The target is the heat shock protein Hsp20 from Thermoplasmatales: MYRPLKFYSNEFIKNINDRAQEIISFLYPPMTMYQENGYIYIDLDMPGFKKDNISVTLEKSYVVINASREINKGGTVFENQRPSKVFKRIQLPGEPDKNADVSAKYEDGVLHLSIPAKDVKSIKVE

The starting binder is a nanobody, numbered sequentially along its chain: QVQLVESGGGLVQAGGSLRLSCAASGSISGFIRMGWYRQAPGKQRELVAAIATLNVTYYADSVKGRFTISRDNAKNTVYLQMNSLKPGDTAVYYCNLRLKRGDSVYSYWGQGTQVTVSS

Co-folded model of the target and the binder:
């Protein structure tokens, strides 16, 4: 009689799944951050969220992104790898310029942030 | 043409709470952000809290954790919930709305509402 080596305890399987969720939460959403002409730009791949369920808080040195959704299915779910929540704290490379306007848009599942910052360029001109 | 109507100011004891509201009338096409500034006697007007597109929020360091800005998009209204008020929060609070028309940014201001925090 053959028994596969893959019969593991429920606690062991739960620990592997918890680690995978931690890794996904750490790496998700993928982003690009860059600076150009006095702005910090951040693009985040966040498909499947509604605009009203995305919250962005600008702090002195970082930005916090929160979002939530429900992964609704009308039947038996056999597997789900899609996160229902986003929490990401992004350290900014420069202090935001509170006298200029921050903007955000969400298009094609991408969150676009434009954050004016005090540009190091003005120091070089002096 | 846009008008801003502020309400919710008043006198409160230190540690107390107030909720300011600001309703925008007219077209807010080109919306950038809406928020609150304050000016104490002898001081420059300072940004307190703002809410922009997609509910991007900003708070001054002096109010972080105590004040919360929120927006009701259906009513074009922003709220400032002010908790754990300190005498240093005493000021006239002004609602501000910023709109983009082409390449120009336009600012609209309310009349101001007095907030007084007594010891």
């Amino acid at each position: 009689m053959y028994r596969p080596l893959k019969f593991y305890s429920n606690e062991f399987i739960k620990n592997i799944n918890d680690r995978a969720q931690e890794i996904i939460s750490f790496l998700y959403p993928p982003m690009t951050m860059y600076q150009e002409n006095g702005y910090i730009y951040i693009d985040l791949d966040m498909p499947g969220f509604k605009k009203d369920n995305i919250s962005v808080t600008l702090e002195k040195s970082y930005v916090v992104i929160n979002a939530s959704r429900e992964i609704n299915k009308g039947g038996t779910v056999f597997e789900n790898q899609r996160p229902s929540k986003v929490f990401k704290r992004i350290q900014l490379p420069g202090e935001p310029d509170k006298n200029a306007d921050v903007s955000a848009k969400y298009e094609d599942g991408v969150l676009h942030l434009s954050i004016p910052a005090k540009d190091v360029k003005s120091i070089k001109v002096e | 043409q846009v008008q801003l109507v502020e309400s919710g100011g008043g006198l409160v004891q230190a540690g107390g709470s107030l909720r300011l509201s600001c309703a925008a009338s007219g077209s807010i096409s080109g919306f950038i952000r809406m928020g609150w500034y304050r000016q104490a006697p002898g001081k420059q007007r300072e940004l307190v809290a703002a809410i922009a597109t997609l509910n991007v929020t900003y708070y001054a360091d002096s109010v972080k954790g105590r004040f919360t800005i929120s927006r009701d998009n259906a009513k074009n209204t922003v709220y400032l919930q002010m908790n754990s008020l300190k005498p240093g929060d005493t000021a006239v609070y002004y609602c501000n709305l910023r709109l983009k028309r082409g390449d120009s940014v336009y600012s609209y201001w309310g009349q101001g509402t007095q907030v007084t925090v007594s010891s």

All structures here are computed, and every gain, loss or tie in binding is a prediction rather than a measurement.

V56T changes the nanobody's CDR2. The starting design has no reliable docked position, so Val56 has no assignable contacts. Does the variant bind more or less avidly?

Result: Less avidly, by prediction. It also lacks a reliable position, so contacts cannot explain the decline.

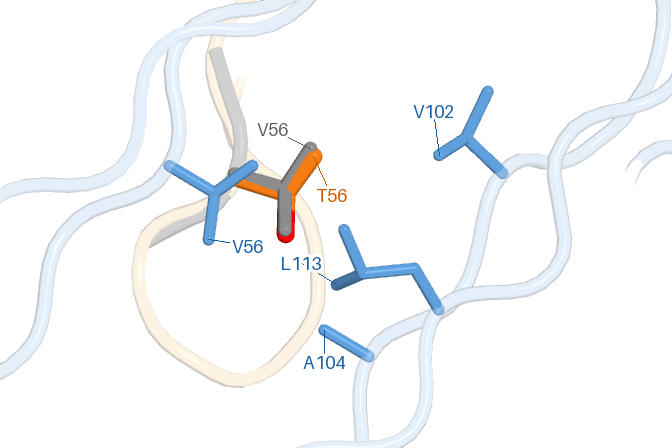
V56T near target Val56, Val102, Ala104 and Leu113, with the old side chain gray, the new one orange and target residues blue. Each close-up shows one of several predicted models, with close polar atoms joined by dashes; the text counts only contacts that most of the models share.

I32M/N55Y alters CDR1 and CDR2 of the same starting design, where neither residue has known partners. Keep or toss, binding-wise?

Result: Toss; predicted binding worsens. Docking remains uncertain, and neither mutation can be blamed individually.

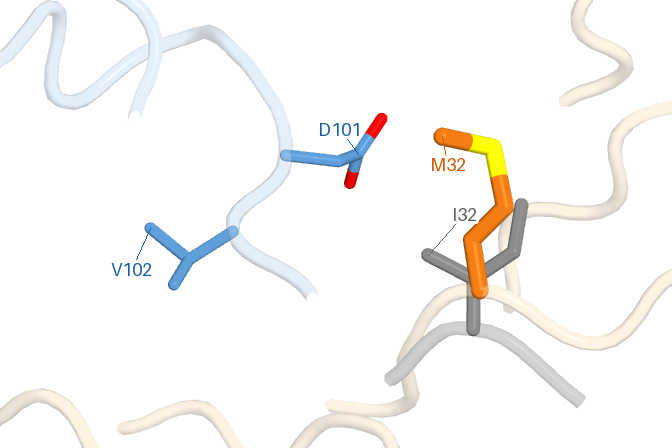
I32M near target Asp101 and Val102.

T53E/L54V changes two adjacent CDR2 residues, again without established contacts. Should it go into an affinity-maturation round?

Result: Yes; it boosts predicted binding and becomes the parent sequence. A credible complex appears, with Val54 nestled against target Lys51, Ile54, Ala104, Lys105 and Leu111, while Glu53 only grazes target Ala104. A compact hydrophobe plausibly suits those nonpolar groups and lysine stems, but the credit belongs to the pair.

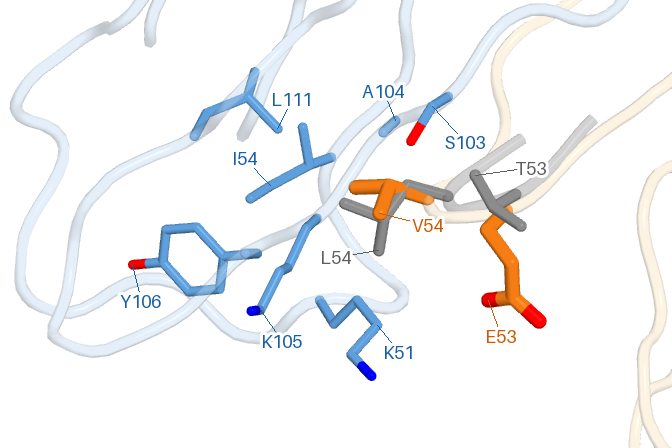
T53E/L54V with target Lys51, Ile54, Ser103, Ala104, Lys105, Tyr106 and Leu111.

V54M lengthens the side chain sitting in that patch between target Lys51 and Leu111. Would this variant bind more weakly or more strongly than the parent sequence?

Result: Probably neither; the predictions are roughly equal, and Val54 stays. Methionine trades target Lys51 for Tyr106. Binder Arg33 gains a hydrogen bond to the target's Asn99 backbone and binder Tyr58 reaches Ala100, but binder Asn55 loses contacts with target Asp52, Ile54 and Ser55. These shifts may cancel.

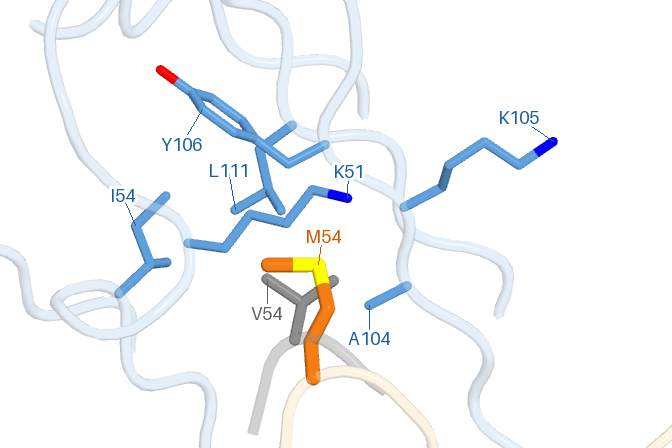
V54M with target Lys51, Ile54, Ala104, Lys105, Tyr106 and Leu111.

In CDR1, Arg33 hydrogen-bonds to the backbone of target Lys98. How would R33Y change the interaction?

Result: It is predicted to weaken it greatly, leaving no dependable complex. A rigid, neutral ring is probably a poor substitute for a flexible cation that donates hydrogen bonds.

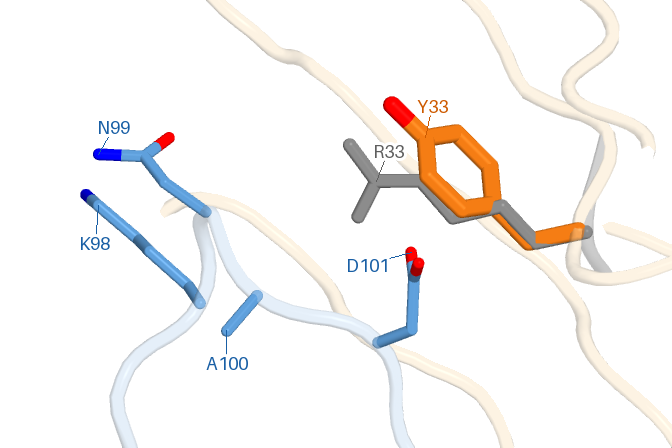
R33Y laid onto the parent's pose, beside target Lys98, Asn99, Ala100 and Asp101.

Asn55 in CDR2 hydrogen-bonds to the backbone of target Asp52 and Ile54, rests against Ser55 and pairs main chain to main chain with target Val56. After N55S, does the nanobody bind more or less avidly?

Result: Far less avidly, the model suggests, and its placement becomes uncertain. Serine is polar too, but its short hydroxyl side chain probably cannot bridge the backbone groups that the amide reaches.

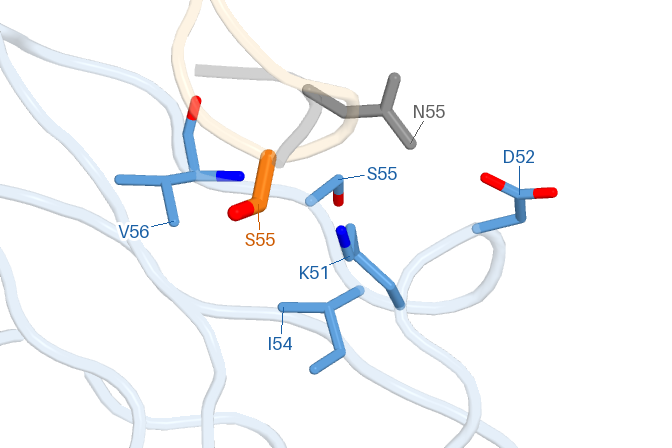
N55S laid onto the parent's pose, beside target Lys51, Asp52, Ile54, Ser55 and Val56.

R33W puts an indole in place of the arginine bonded to target Lys98's backbone. Keep or toss?

Result: Toss; predicted binding falls sharply, with no trustworthy docking. Tryptophan, like tyrosine, can donate a hydrogen bond, so arginine's charge or flexible reach may be what matters near target Asp101.

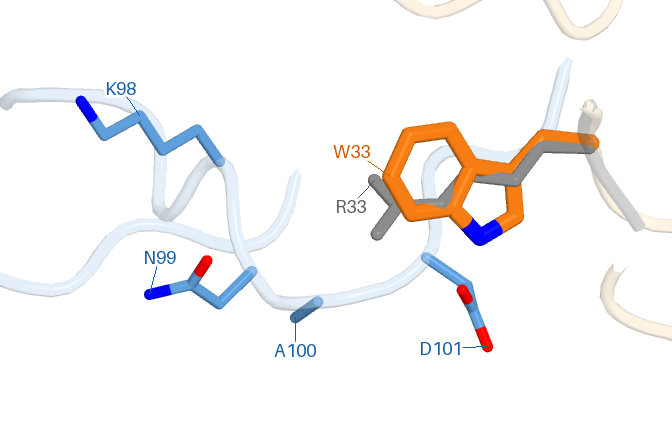
R33W laid onto the parent's pose, beside target Lys98, Asn99, Ala100 and Asp101.

Ile32 in CDR1 leans against target Asp101. Should I32H go into affinity maturation?

Result: No; it badly undermines predicted binding, and the complex is no longer well defined. One lost contact hardly explains so much. Isoleucine may also help shape its own loop.

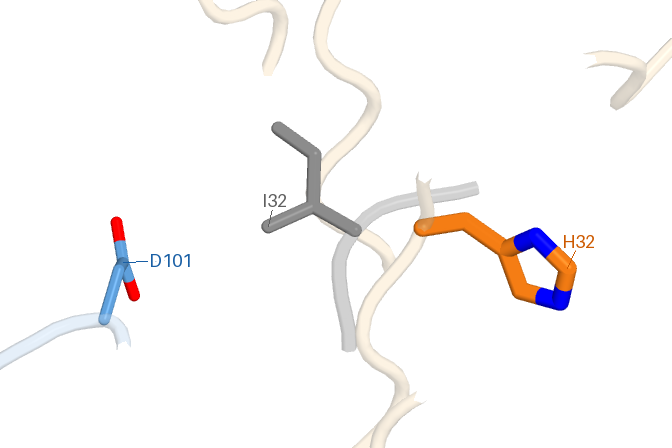
I32H beside target Asp101.

N55V/R98F replaces both the asparagine bonded to the target's backbone and CDR3's Arg98, which lies against target Asp101 and forms a salt bridge with it. Would the variant bind more weakly or more strongly?

Result: Much more weakly, by computation, with no settled binding mode. Neither new side chain can form hydrogen bonds or salt bridges, so either loss, or both, could be responsible.

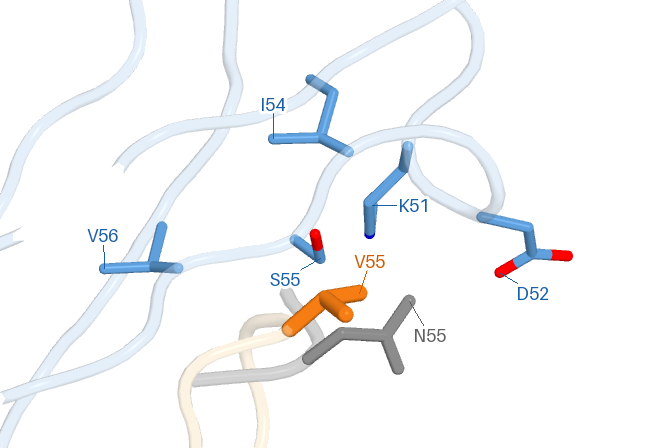
N55V laid onto the parent's pose, beside target Lys51, Asp52, Ile54, Ser55 and Val56.

R98L changes only that CDR3 partner of target Asp101. How would it affect the interaction?

Result: It is expected to weaken it severely, and the docking again becomes unreliable. Leucine offers nonpolar bulk without charge, which suggests that the salt bridge matters. Phenylalanine lacks that charge too.

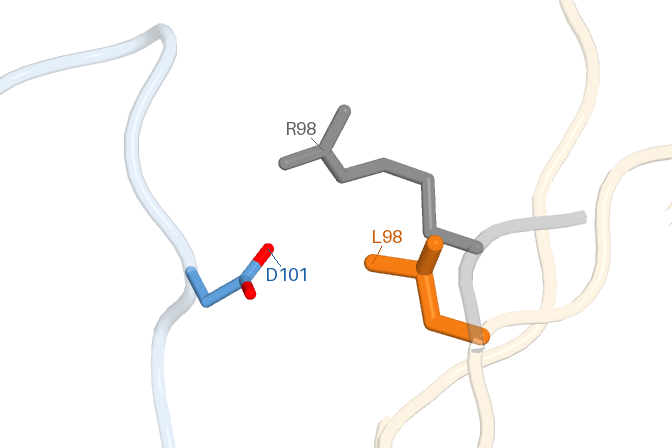
R98L beside target Asp101.

The binder's Val56 touches the target's Val56 and Val102. After V56F, is binding more or less avid?

Result: Far more avid in the prediction, making this the new parent sequence. The ring keeps both contacts and adds target Leu58, Val63, Ser103, Ala104, Leu113 and Ile115. It appears to fill a hydrophobic pocket that valine leaves largely empty.

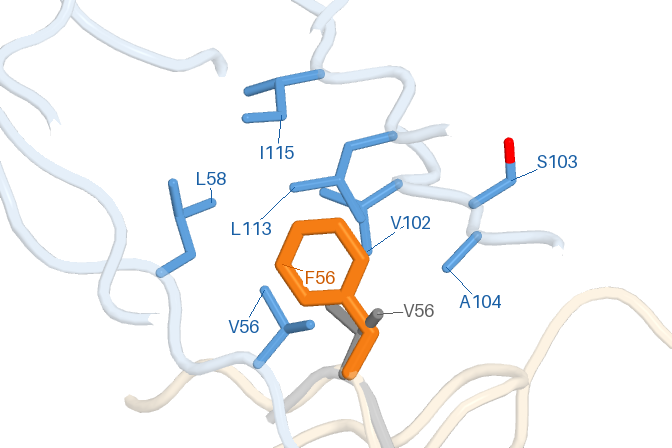
V56F with target Val56, Leu58, Val102, Ser103, Ala104, Leu113 and Ile115.

Thr57 in CDR2 pairs its backbone with target Val56 and Leu58, and makes further hydrogen bonds to target Thr57 and the Val56 backbone. T57Q: keep or toss?

Result: Either; predicted binding is about the same, and the parent retains threonine. Glutamine preserves the backbone pairing while losing the other bonds, so the main chain seems to do most of the work here.

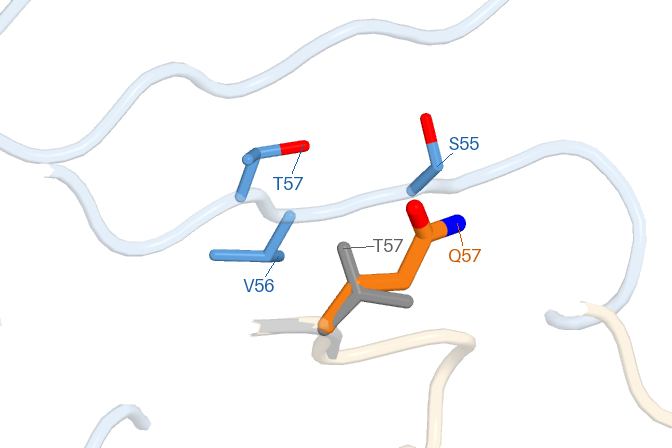
T57Q with target Ser55, Val56 and Thr57.

F56W enlarges the ring lodged among target Val56, Leu58, Val102, Leu113 and their neighbours. Should it go into affinity maturation?

Result: No; predicted binding drops steeply, and no convincing complex forms. The indole is probably too large for the pocket, and its NH may find no partner there.

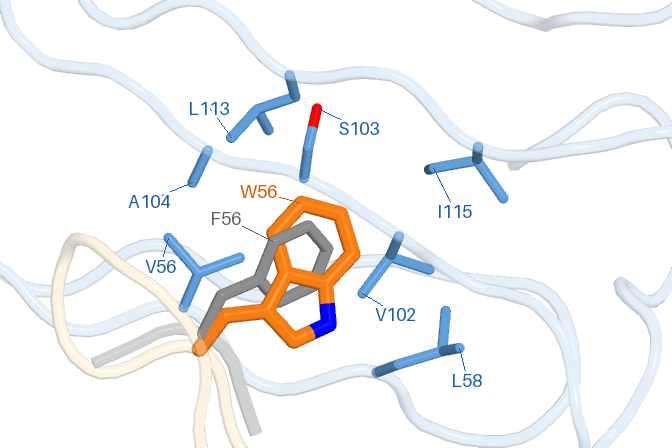
F56W with target Val56, Leu58, Val102, Ser103, Ala104, Leu113 and Ile115.

Tyr58 in CDR2 touches only target Leu58. Would the Y58V variant bind more weakly or more strongly than the parent sequence?

Result: More strongly, by prediction, and it takes over as parent. Valine contacts target Lys98 and Val102 as well as Leu58, and the backbone of binder Tyr59 gains a hydrogen bond to target Lys98. The smaller side chain may let the surfaces settle closer together.

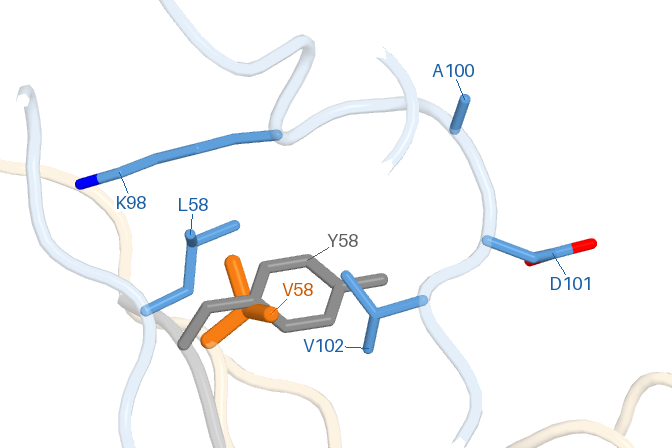
Y58V with target Leu58, Lys98, Ala100, Asp101 and Val102.

F56L swaps the ring that reaches target Leu113 and Ile115 for a branched aliphatic group. How would it change the interaction?

Result: It is predicted to weaken it, so phenylalanine stays. Leucine still touches target Val56, Val102, Ser103 and Ala104 but misses Leu58, Val63, Leu113 and Ile115, and binder Val58 loses target Val102. Binder Arg33 gains hydrogen bonds to the backbone of target Lys98, Asn99 and Ala100, apparently too little to offset an underfilled pocket.

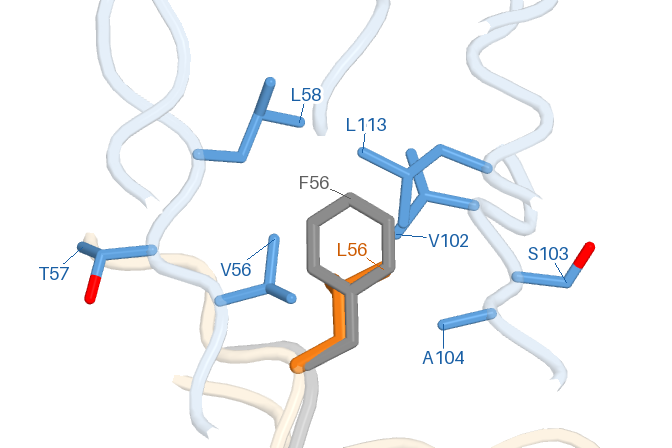
F56L with target Val56, Thr57, Leu58, Val102, Ser103, Ala104 and Leu113.

F56I/V58K replaces the pocket-filling ring and the valine that contacts target Leu58, Lys98 and Val102. Does the variant bind more or less avidly?

Result: Much less avidly, according to the model, which cannot place it reliably. Isoleucine may underfill the pocket, and lysine brings a positive charge close to target Lys98, but their effects cannot be separated.

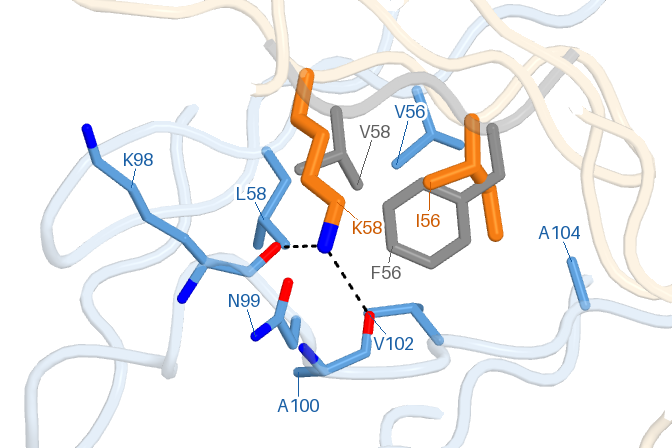
F56I/V58K with target Val56, Leu58, Lys98, Asn99, Ala100, Val102 and Ala104.

The best design carries T53E/L54V/V56F/Y58V and is predicted to bind far better than the start, with a confidently modelled interface: QVQLVESGGGLVQAGGSLRLSCAASGSISGFIRMGWYRQAPGKQRELVAAIAEVNFTVYADSVKGRFTISRDNAKNTVYLQMNSLKPGDTAVYYCNLRLKRGDSVYSYWGQGTQVTVSS

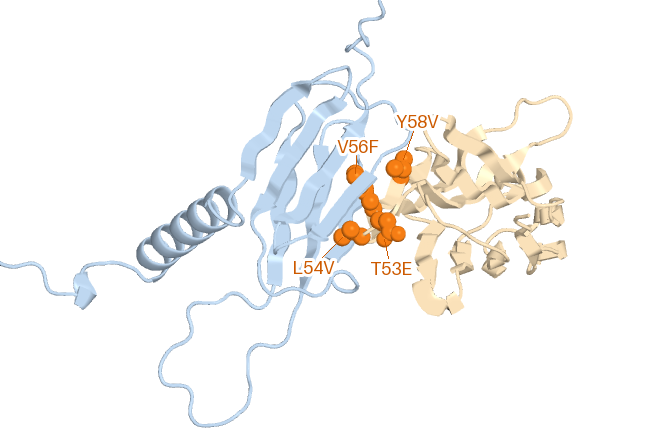
The whole final complex, with the target pale blue, the binder pale orange and side chains that differ from the start as orange spheres.

The predictions favor a binder whose CDR2 pairs with the target strand around Val56 to Leu58 and plants Phe56 in the adjoining hydrophobic pocket. Valine and leucine seem too small for that pocket, and tryptophan too large. On either side, position 54 takes a hydrophobe, valine or methionine, while position 58 prefers compact valine to tyrosine. Asn55 is favored for bonding to the target's backbone, whereas position 57 accepts threonine or glutamine.

Around this core, the modelled interface pairs opposite charges. Binder Arg33 and Arg98 both form salt bridges with target Asp101, which Ile32 also touches. Binder Glu53 pairs with target Lys51, and framework residues Asp61 and Lys64 with target Lys98 and Glu59, though these three bridges are not tested individually. The predictions argue against aromatic rings at position 33, removing the charge at 98, histidine at 32 and shortening Asn55 to serine.